# Minibinder design against a Chloroflexota tautomerase family protein

The target is a tautomerase family protein from a Chloroflexota bacterium.

Target sequence: MINYTCIVQEGVVPNDLRAKLAANIKRISASVLDIDADSIPLEYSEIRNGFGFRGGEVSTTSMIRGQLTEPIDQETREDFMKQLLDMWRAETGCSVDELIVSVRDPQ

Starting binder: MKKRKEKLLKELEGVIERLEESDDDEDDILVIVILEMDEDDEEPFEAKNKKEALKELKKFIEELKSE

Modelled complex:
């Protein structure tokens, strides 16, 4: 099982695109983890322009933040994160420098 | 360790400068700071407002300097 808290910046990712992105995240997660896409919680946190920072500078970087309930191996994690990154970039047109993907094992 | 620490301090100081220049003081403005913790790993720092962000960033700087 996995849940998401995705971070987007005000005005960077259109609201109508966010629904599509969420559906795609759930579809990929369902495929990789062999779970029901409709069971996956996903929320967006929006930050105001000028309050996201990367490398000490103001940044428009978005984040896909997945929290697993059971660990996965590193090869699966890397493939999973690559699929999420490739999908988000295809939908938004952003560069790799404008996106971080995180899929974390339980603590 | 010295190069990584110097880079991290510079990034933190840059963020503090940008935040202190901001006019927004509202309590509910989320702040996200992405720090380069390892060569290929970036860890987000999250704060619920500008005041908390400044407090935590300054605390982190002091901890780094004391190492």
């Amino acid at each position: 099982m996995i849940n998401y808290t995705c971070i987007v910046q005000e005005g960077v990712v259109p609201n109508d695109l966010r629904a599509k992105l969420a559906a795609n995240i759930k579809r990929i997660s369902a495929s990789v983890l062999d779970i029901d896409a409709d069971s996956i919680p996903l929320e967006y946190s929006e930050i105001r322009n000028g309050f996201g920072f990367r490398g000490g500078e103001v940044s428009t970087t978005s984040m896909i933040r997945g929290q697993l309930t059971e660990p996965i191996d590193q090869e699966t994690r890397e493939d999973f994160m690559k699929q999420l990154l490739d999908m988000w970039r295809a939908e938004t047109g952003c560069s790799v420098d404008e996106l971080i993907v995180s899929v974390r094992d339980p603590q | 360790m010295k190069k990584r620490k110097e880079k991290l301090l510079k990034e933190l100081e840059g963020v503090i400068e940008r935040l202190e220049e901001s006019d927004d003081d509202e309590d509910d403005i989320l702040v996200i700071v992405i720090l380069e913790m390892d060569e290929d790993d970036e860890e987000p720092f999250e704060a619920k407002n500008k005041k908390e962000a400044l407090k935590e960033l300054k605390k982190f700087i002091e901890e780094l300097k004391s190492e």

All structures and binding outcomes here are computed, not measured, and may be mistaken.

## Trial 1: L19A + E46M

Binder L19, in the first helix, rests against target F51 and F53, while binder E46, in the second strand, forms a salt bridge with target R65. The edited design is predicted to bind more weakly than the starting design, which remains the incumbent. Its placement on the target is uncertain. Alanine probably covers the aromatic rings poorly and methionine cannot pair with a charge, so either edit could be responsible.

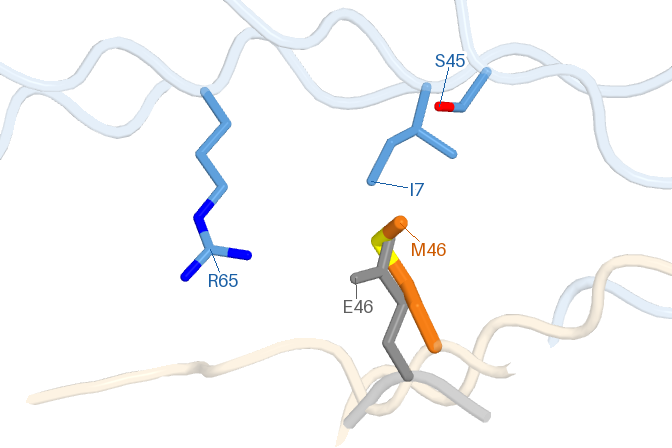
E46M near target I7, S45 and R65, with the old side chain gray, the new one orange and target residues blue. In every panel, a dashed line is a polar contact in that particular model; a bond that most other predictions lack is treated as absent in the text.

## Trial 2: R18H + L30M

Binder R18 lies against target F53 and pairs with target E57; L30, in the binder loop before the first strand, touches target I47. The pair ranks about level with the incumbent and is not kept. No reliable bound structure emerges to show what either new side chain does.

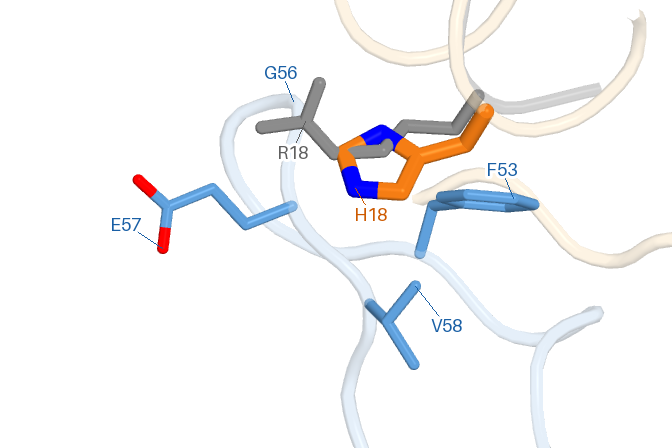
R18H near target F53, G56, E57 and V58.

## Trial 3: L30R

Arginine replaces the binder leucine that touches target I47. Predicted binding is essentially unchanged, and the incumbent stays. R30 lies against target S45 and hydrogen-bonds to it and to the backbone of target E46, while binder E11 loses touch with target G56. The polar contacts may simply offset the lost hydrophobic one.

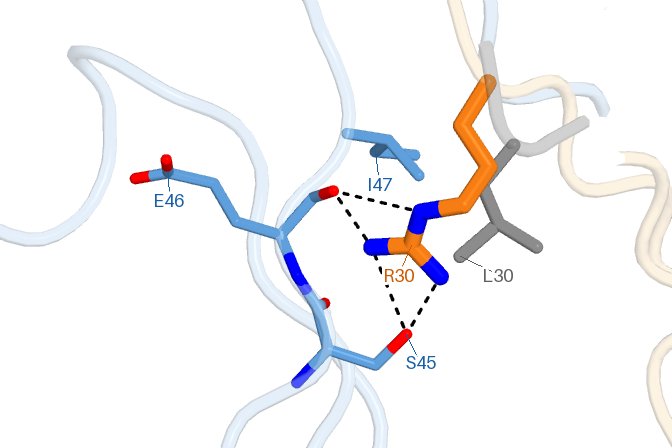
L30R near target S45, E46 and I47.

## Trial 4: E11Q

Binder E11, in the first helix, sits against the target loop at G55 and G56. The edit is a predicted gain, and this design becomes the incumbent. Q11 touches G55, and binder V33 loses its contact with target F53. These contacts do not explain the gain, though a neutral amide may be easier than a carboxylate to place beside a loop that also carries target E57.

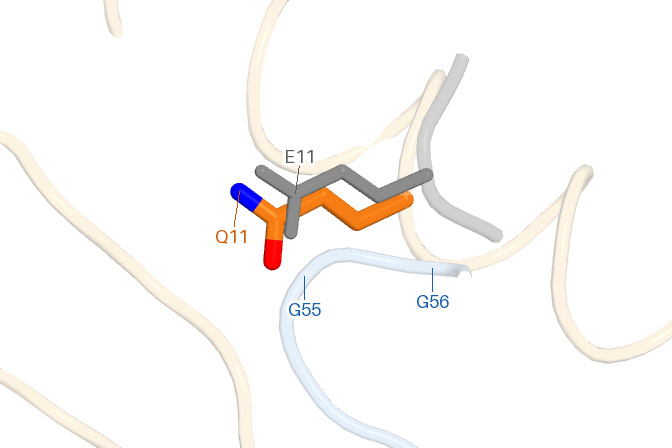
E11Q near target G55 and G56.

## Trial 5: R18Q + V31L

Binder R18 and V31 both touch target F53, and R18 also pairs with target E57. This variant scores below the incumbent and is dropped. The model cannot place it with confidence. Glutamine gives up the charge pair and leucine may fit the strand position less well than valine, but the effects cannot be separated.

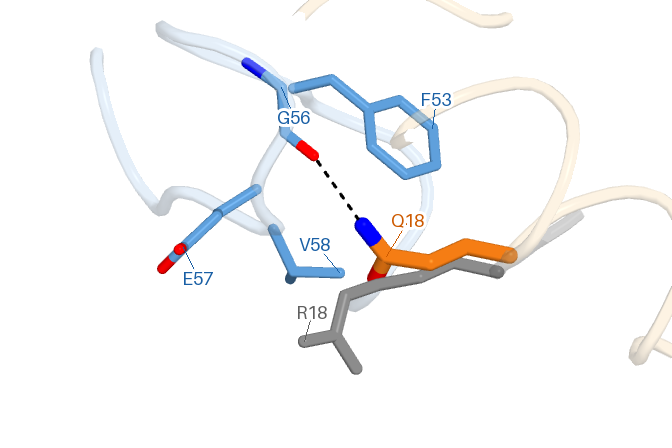
R18Q near target F53, G56, E57 and V58.

## Trial 6: E46Q

This edit removes the charge from binder E46, the salt-bridge partner of target R65. The ranking hardly moves, so the incumbent stands. Q46 only grazes target I7 and R65, which suggests that the glutamate's salt bridge contributes little on balance.

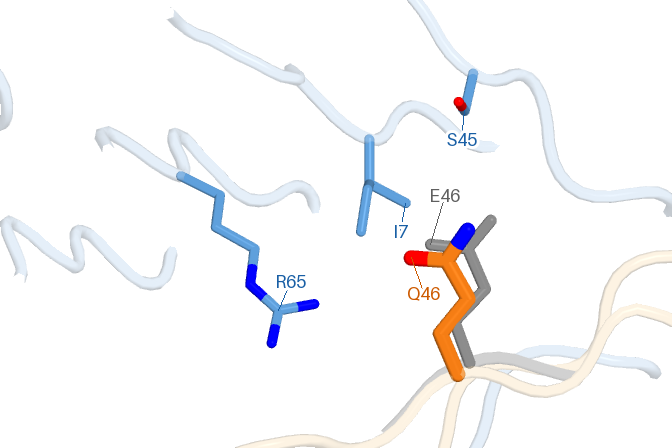
Binder E46Q near target I7, S45 and R65.

## Trial 7: V15Q + L30V

Binder V15 meets target F53 and G56 from the first helix, and binder L30 touches target I47. Together the edits are expected to hurt binding, and neither is kept. The bound arrangement is too uncertain to read. A longer, polar side chain may suit the surface of F53 poorly, although the shorter residue at position 30 could also matter.

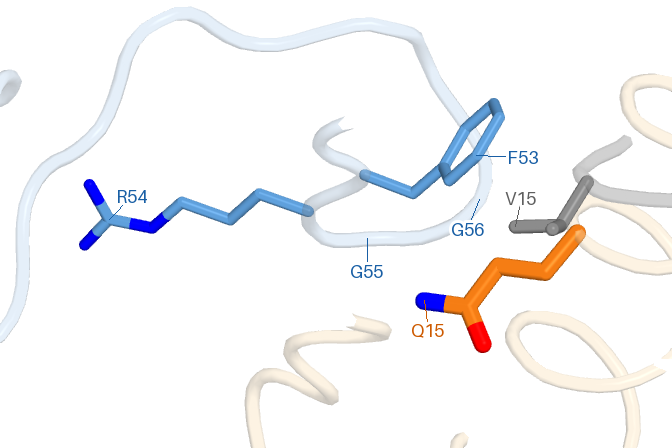
V15Q near target F53, R54, G55 and G56.

## Trial 8: I32W + I34Q

Both positions lie on the binder's first strand, which hydrogen-bonds to the target backbone. I32 touches target I7 and I47, and I34 touches target R54, T61, M63 and I100. The result is a predicted tie, leaving the incumbent in place.

W32 additionally reaches target G52, T61 and M63, while Q34 lets go of T61 and M63. The backbone bonds hold, and binder V33 regains target F53. A gain at one position may be cancelling a loss at the other.

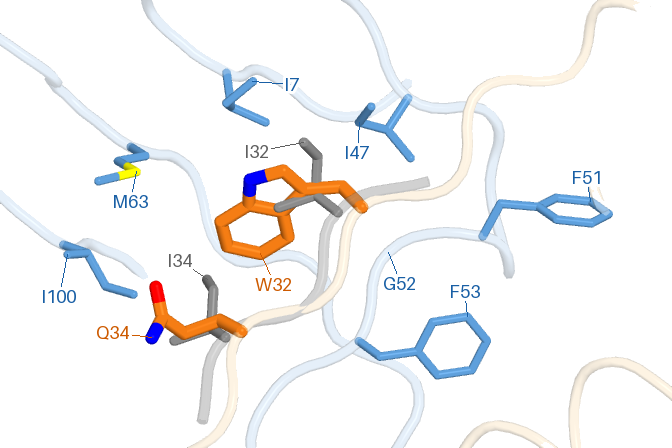
I32W + I34Q near target I7, I47, F53, M63 and I100.

## Trial 9: I32F

Binder I32 contacts target I7 and I47 through its side chain and bonds to target F51 and F53 through its backbone. With phenylalanine here, the design is predicted to bind more tightly and takes over as the incumbent. F32 keeps those interactions and extends to target M63, and binder V33 touches target F53 again. The larger ring probably fills this hydrophobic patch more completely.

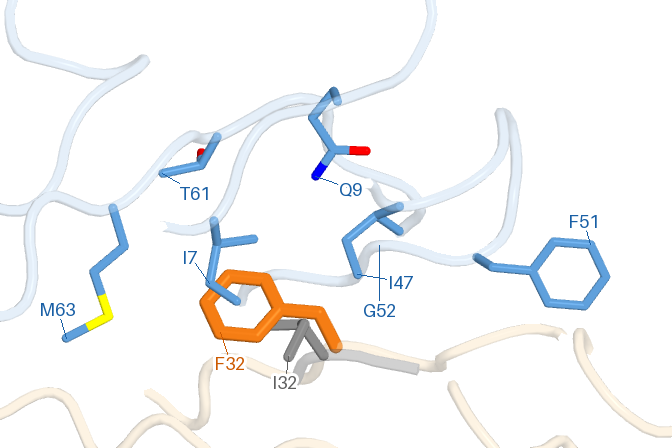
I32F near target I7, I47, F51 and M63.

## Trial 10: E26P + F32M

In the incumbent, binder loop residue E26 only brushes target R48, while F32 covers target I7, I47 and M63. The combination ranks lower and is discarded.

M32 reaches the same residues, and P26 stays at the fringe of R48. The salt bridge to R48 passes from binder D24 to D25, and binder S22 meets target F51. Binder R18 loses its pairing with target E57 and gains a contact with target V58. Proline may reshape the loop, or flexible methionine may fill the patch less snugly than a ring.

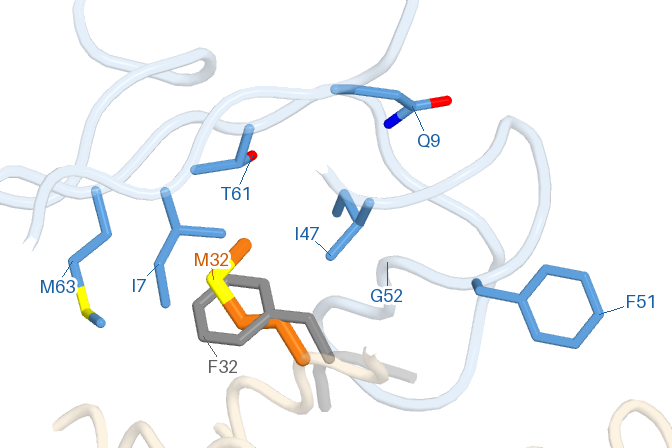
F32M near target I7, I47, F51 and M63.

## Trial 11: R18H + F32V

Binder R18 touches target F53 and pairs with E57; binder F32 spans target I7, I47 and M63. The outcome is a predicted loss, so both incumbent residues stay.

H18 touches target F53 and V58 and hydrogen-bonds to E57, while V32 falls short of M63. Binder L30 and V33 lose their target contacts, and binder E42 loses its salt bridge to target R54. Since R18H was tolerated in trial 2, the smaller residue at position 32 is the likelier cause, though it is not tested alone.

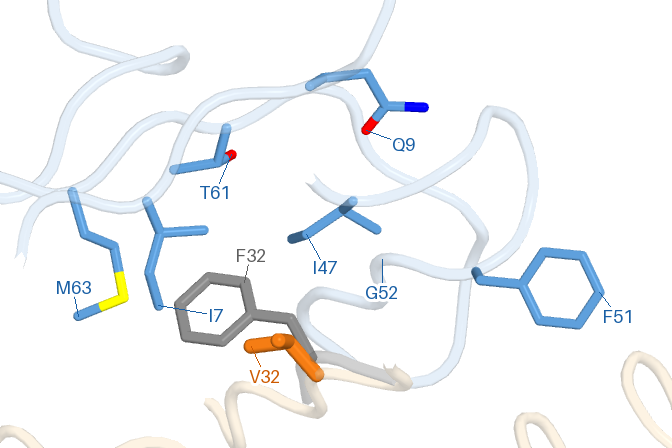
F32V near target I7, I47, F51 and M63.

## Trial 12: K58R

Binder K58, in the second helix, has no lasting contact with the target. The variant scores alongside the incumbent and is not adopted. R58 also stays clear of the target, consistent with a conservative swap outside the interface.

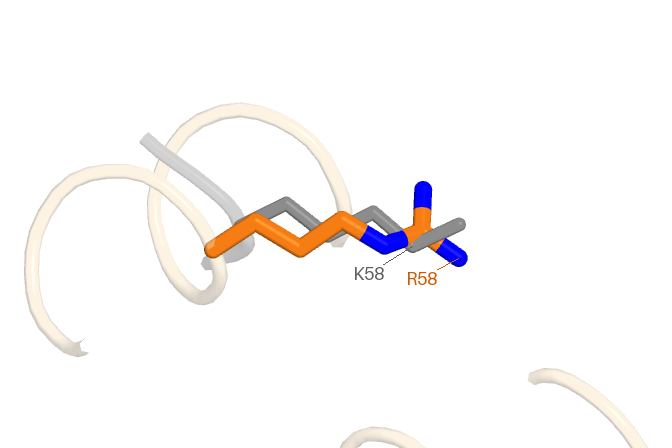
K58R, with no target residue close enough to draw.

## Trial 13: M1S + E36L

Binder M1 makes no persistent target contact, while E36, on the first strand, pairs with target R54 and touches G55. These edits are expected to help binding, and both enter the new incumbent.

S1 remains off the interface, and L36 keeps the G55 contact without the salt bridge. Binder Q11 and V33 lose contacts with target G56 and F53, respectively. The contacts offer no clear explanation. Leucine may be easier to bury against the loop than glutamate, but a contribution from M1S cannot be excluded.

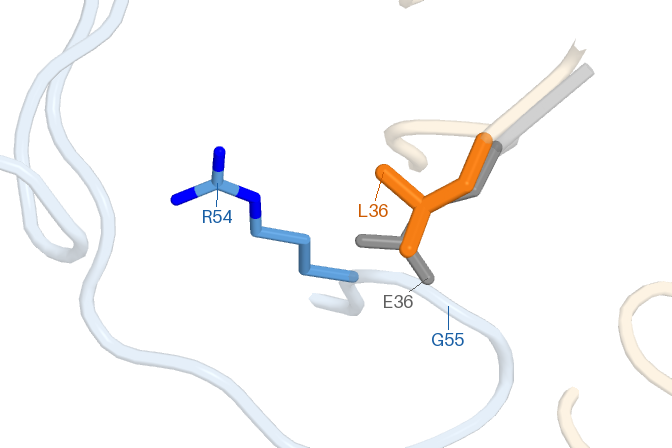
E36L near target R54 and G55.

## Trial 14: G14S

Binder G14, in the first helix, makes only a glancing contact with target G56. Serine leaves predicted binding about where it was and is not carried forward. S14 rests against G56 and hydrogen-bonds to its backbone, a bond that may be worth little more than the bonds to water it replaces.

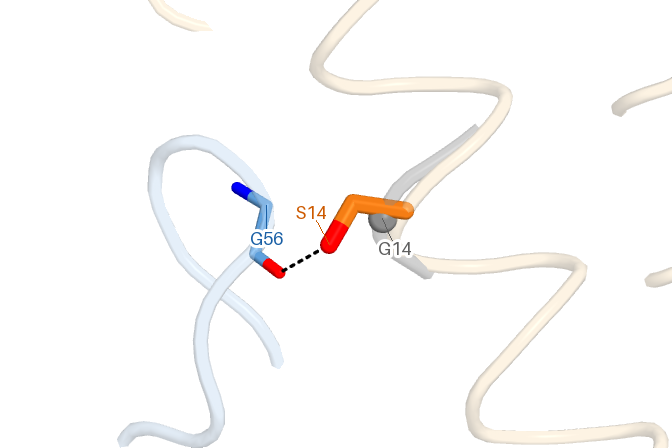
G14S near target G56.

## Trial 15: R18E + L19Y

Binder R18 touches target F53 and pairs with E57, and its neighbor L19 lies against target F51 and F53. The design ranks far lower than the incumbent and is rejected. No dependable complex is predicted. Glutamate could repel E57, and tyrosine could be too bulky beside the two rings.

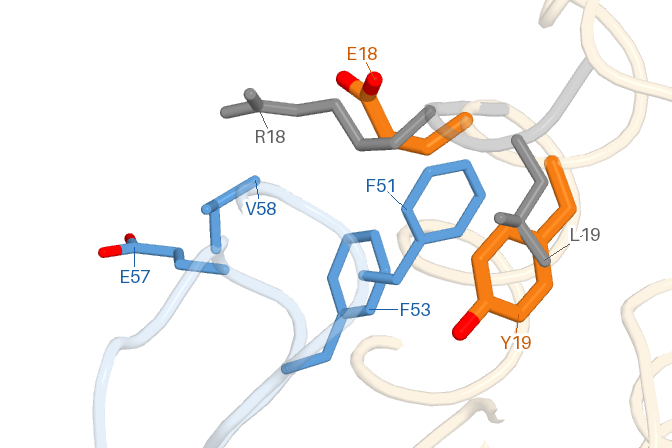
R18E + L19Y near target F51, F53, E57 and V58.

## Trial 16: L19W + L30I

Binder L19 contacts target F51 and F53, and binder L30 contacts target I47. A large predicted loss follows, and the incumbent is retained. The binder's position is again unresolved. Tryptophan may crowd the phenylalanines, as tyrosine might have, but a β-branched residue at position 30 also featured in the predicted loss of trial 7.

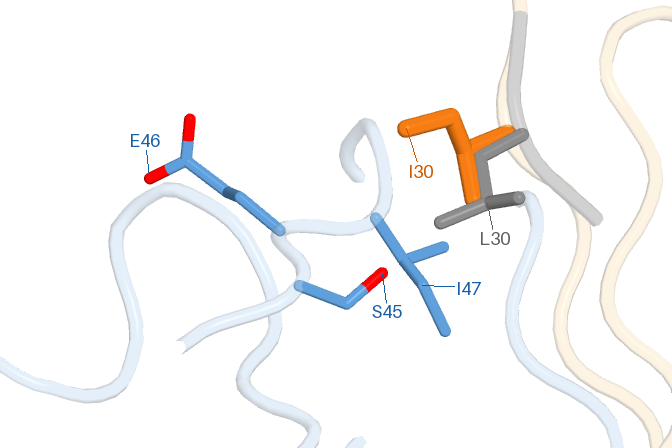
L30I near target S45, E46 and I47.

## Trial 17: D41V

Binder D41 sits in the second strand without a stable target contact. The edit makes no appreciable difference to the ranking and is left out. V41 does not engage the target either, so its hydrophobic surface apparently finds no partner there.

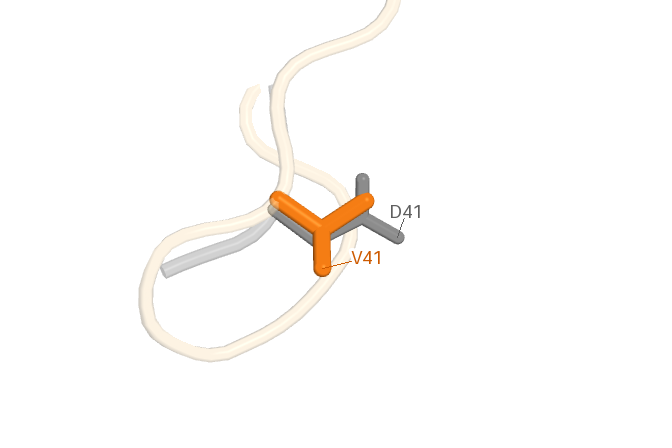
D41V, with no target residue near enough to show.

## Trial 18: L30K + E46D

Binder L30 touches target I47, and binder E46 pairs with target R65. This design scores above the incumbent and replaces it, carrying both edits forward.

K30 trades the I47 contact for a hydrogen bond to target S45. D46 keeps the R65 salt bridge and also sits against target I7. The shorter acid may fit more closely, and lysine may benefit from the nearby negative charge of target E46. Arginine reached S45 in trial 3 without a predicted gain, so that hydrogen bond alone is probably not the explanation.

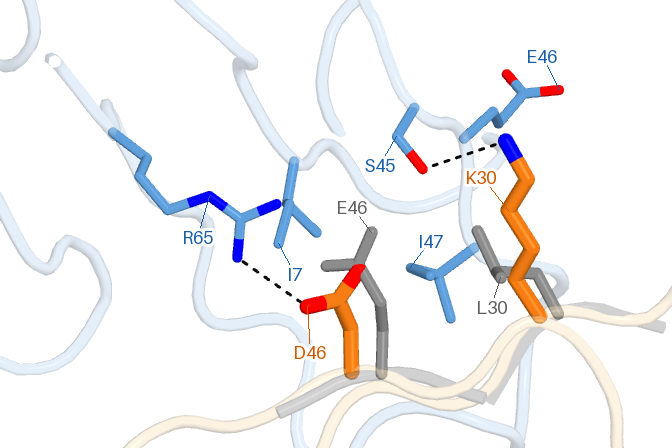
Binder L30K + E46D near target I7, S45, E46, I47 and R65.

## Trial 19: R18L + M37V

Binder R18 lies against target F53 and pairs with E57, whereas M37, on the first strand, has no regular target contact. The pair ranks about even with the incumbent, which stays. L18 keeps the F53 contact without the salt bridge, V37 remains off the interface, and binder E42 gains a contact with target I100. Covering F53 may matter more here than pairing with E57.

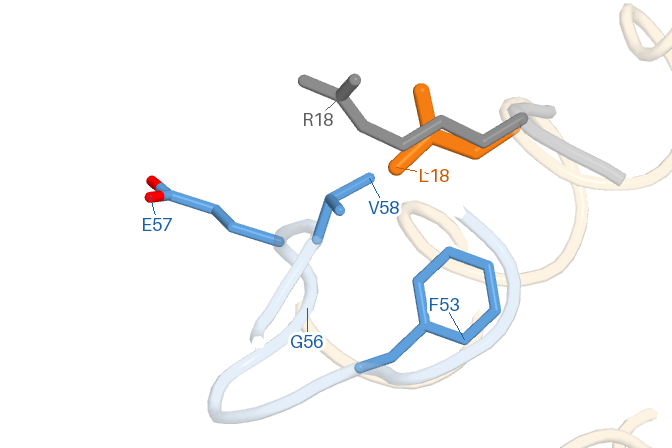
R18L near target F53, G56, E57 and V58.

## Final design

The best design comes from trial 18 and carries M1S + E11Q + L30K + I32F + E36L + E46D. It ranks far higher than the starting design, and its interface is predicted with confidence.

Final binder: SKKRKEKLLKQLEGVIERLEESDDDEDDIKVFVILLMDEDDEEPFDAKNKKEALKELKKFIEELKSE

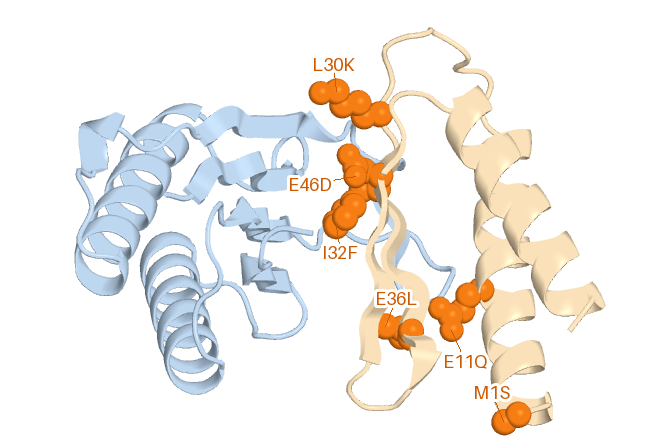
The final complex, with the target pale blue, the binder pale orange and side chains that differ from the start as orange spheres.

## What the target wants from a binder

The predictions favor a binder strand that pairs with the target backbone at F51, F53 and G55 through binder positions 32 and 34. Phenylalanine at 32, covering target I7, I47 and M63, is supported by an isolated edit. Binder I34 adds hydrophobic contact with target R54, T61 and I100, and P44 touches M63.

Target F51 and F53 are covered by moderately sized aliphatic side chains at binder V15, L19, I29 and V31. Beside the target's G55–G56 loop, the predictions favor neutral residues: glutamine at binder 11 and, less certainly, leucine at 36.

Around this core, binder D24 and E26 pair with target R48, E42 with R54, and R18 with E57. Lysine at binder 30 and aspartate at 46 are favored together. Individual salt bridges can be dispensable, as those from binder positions 18, 36 and 46 were each removed in a design with no predicted loss.

The predictions argue against alanine or bulky aromatics at binder 19, an acid at 18, glutamine at 15, β-branched residues at 30, and methionine or valine in place of F32. Each of these cautions rests on paired edits and is therefore tentative.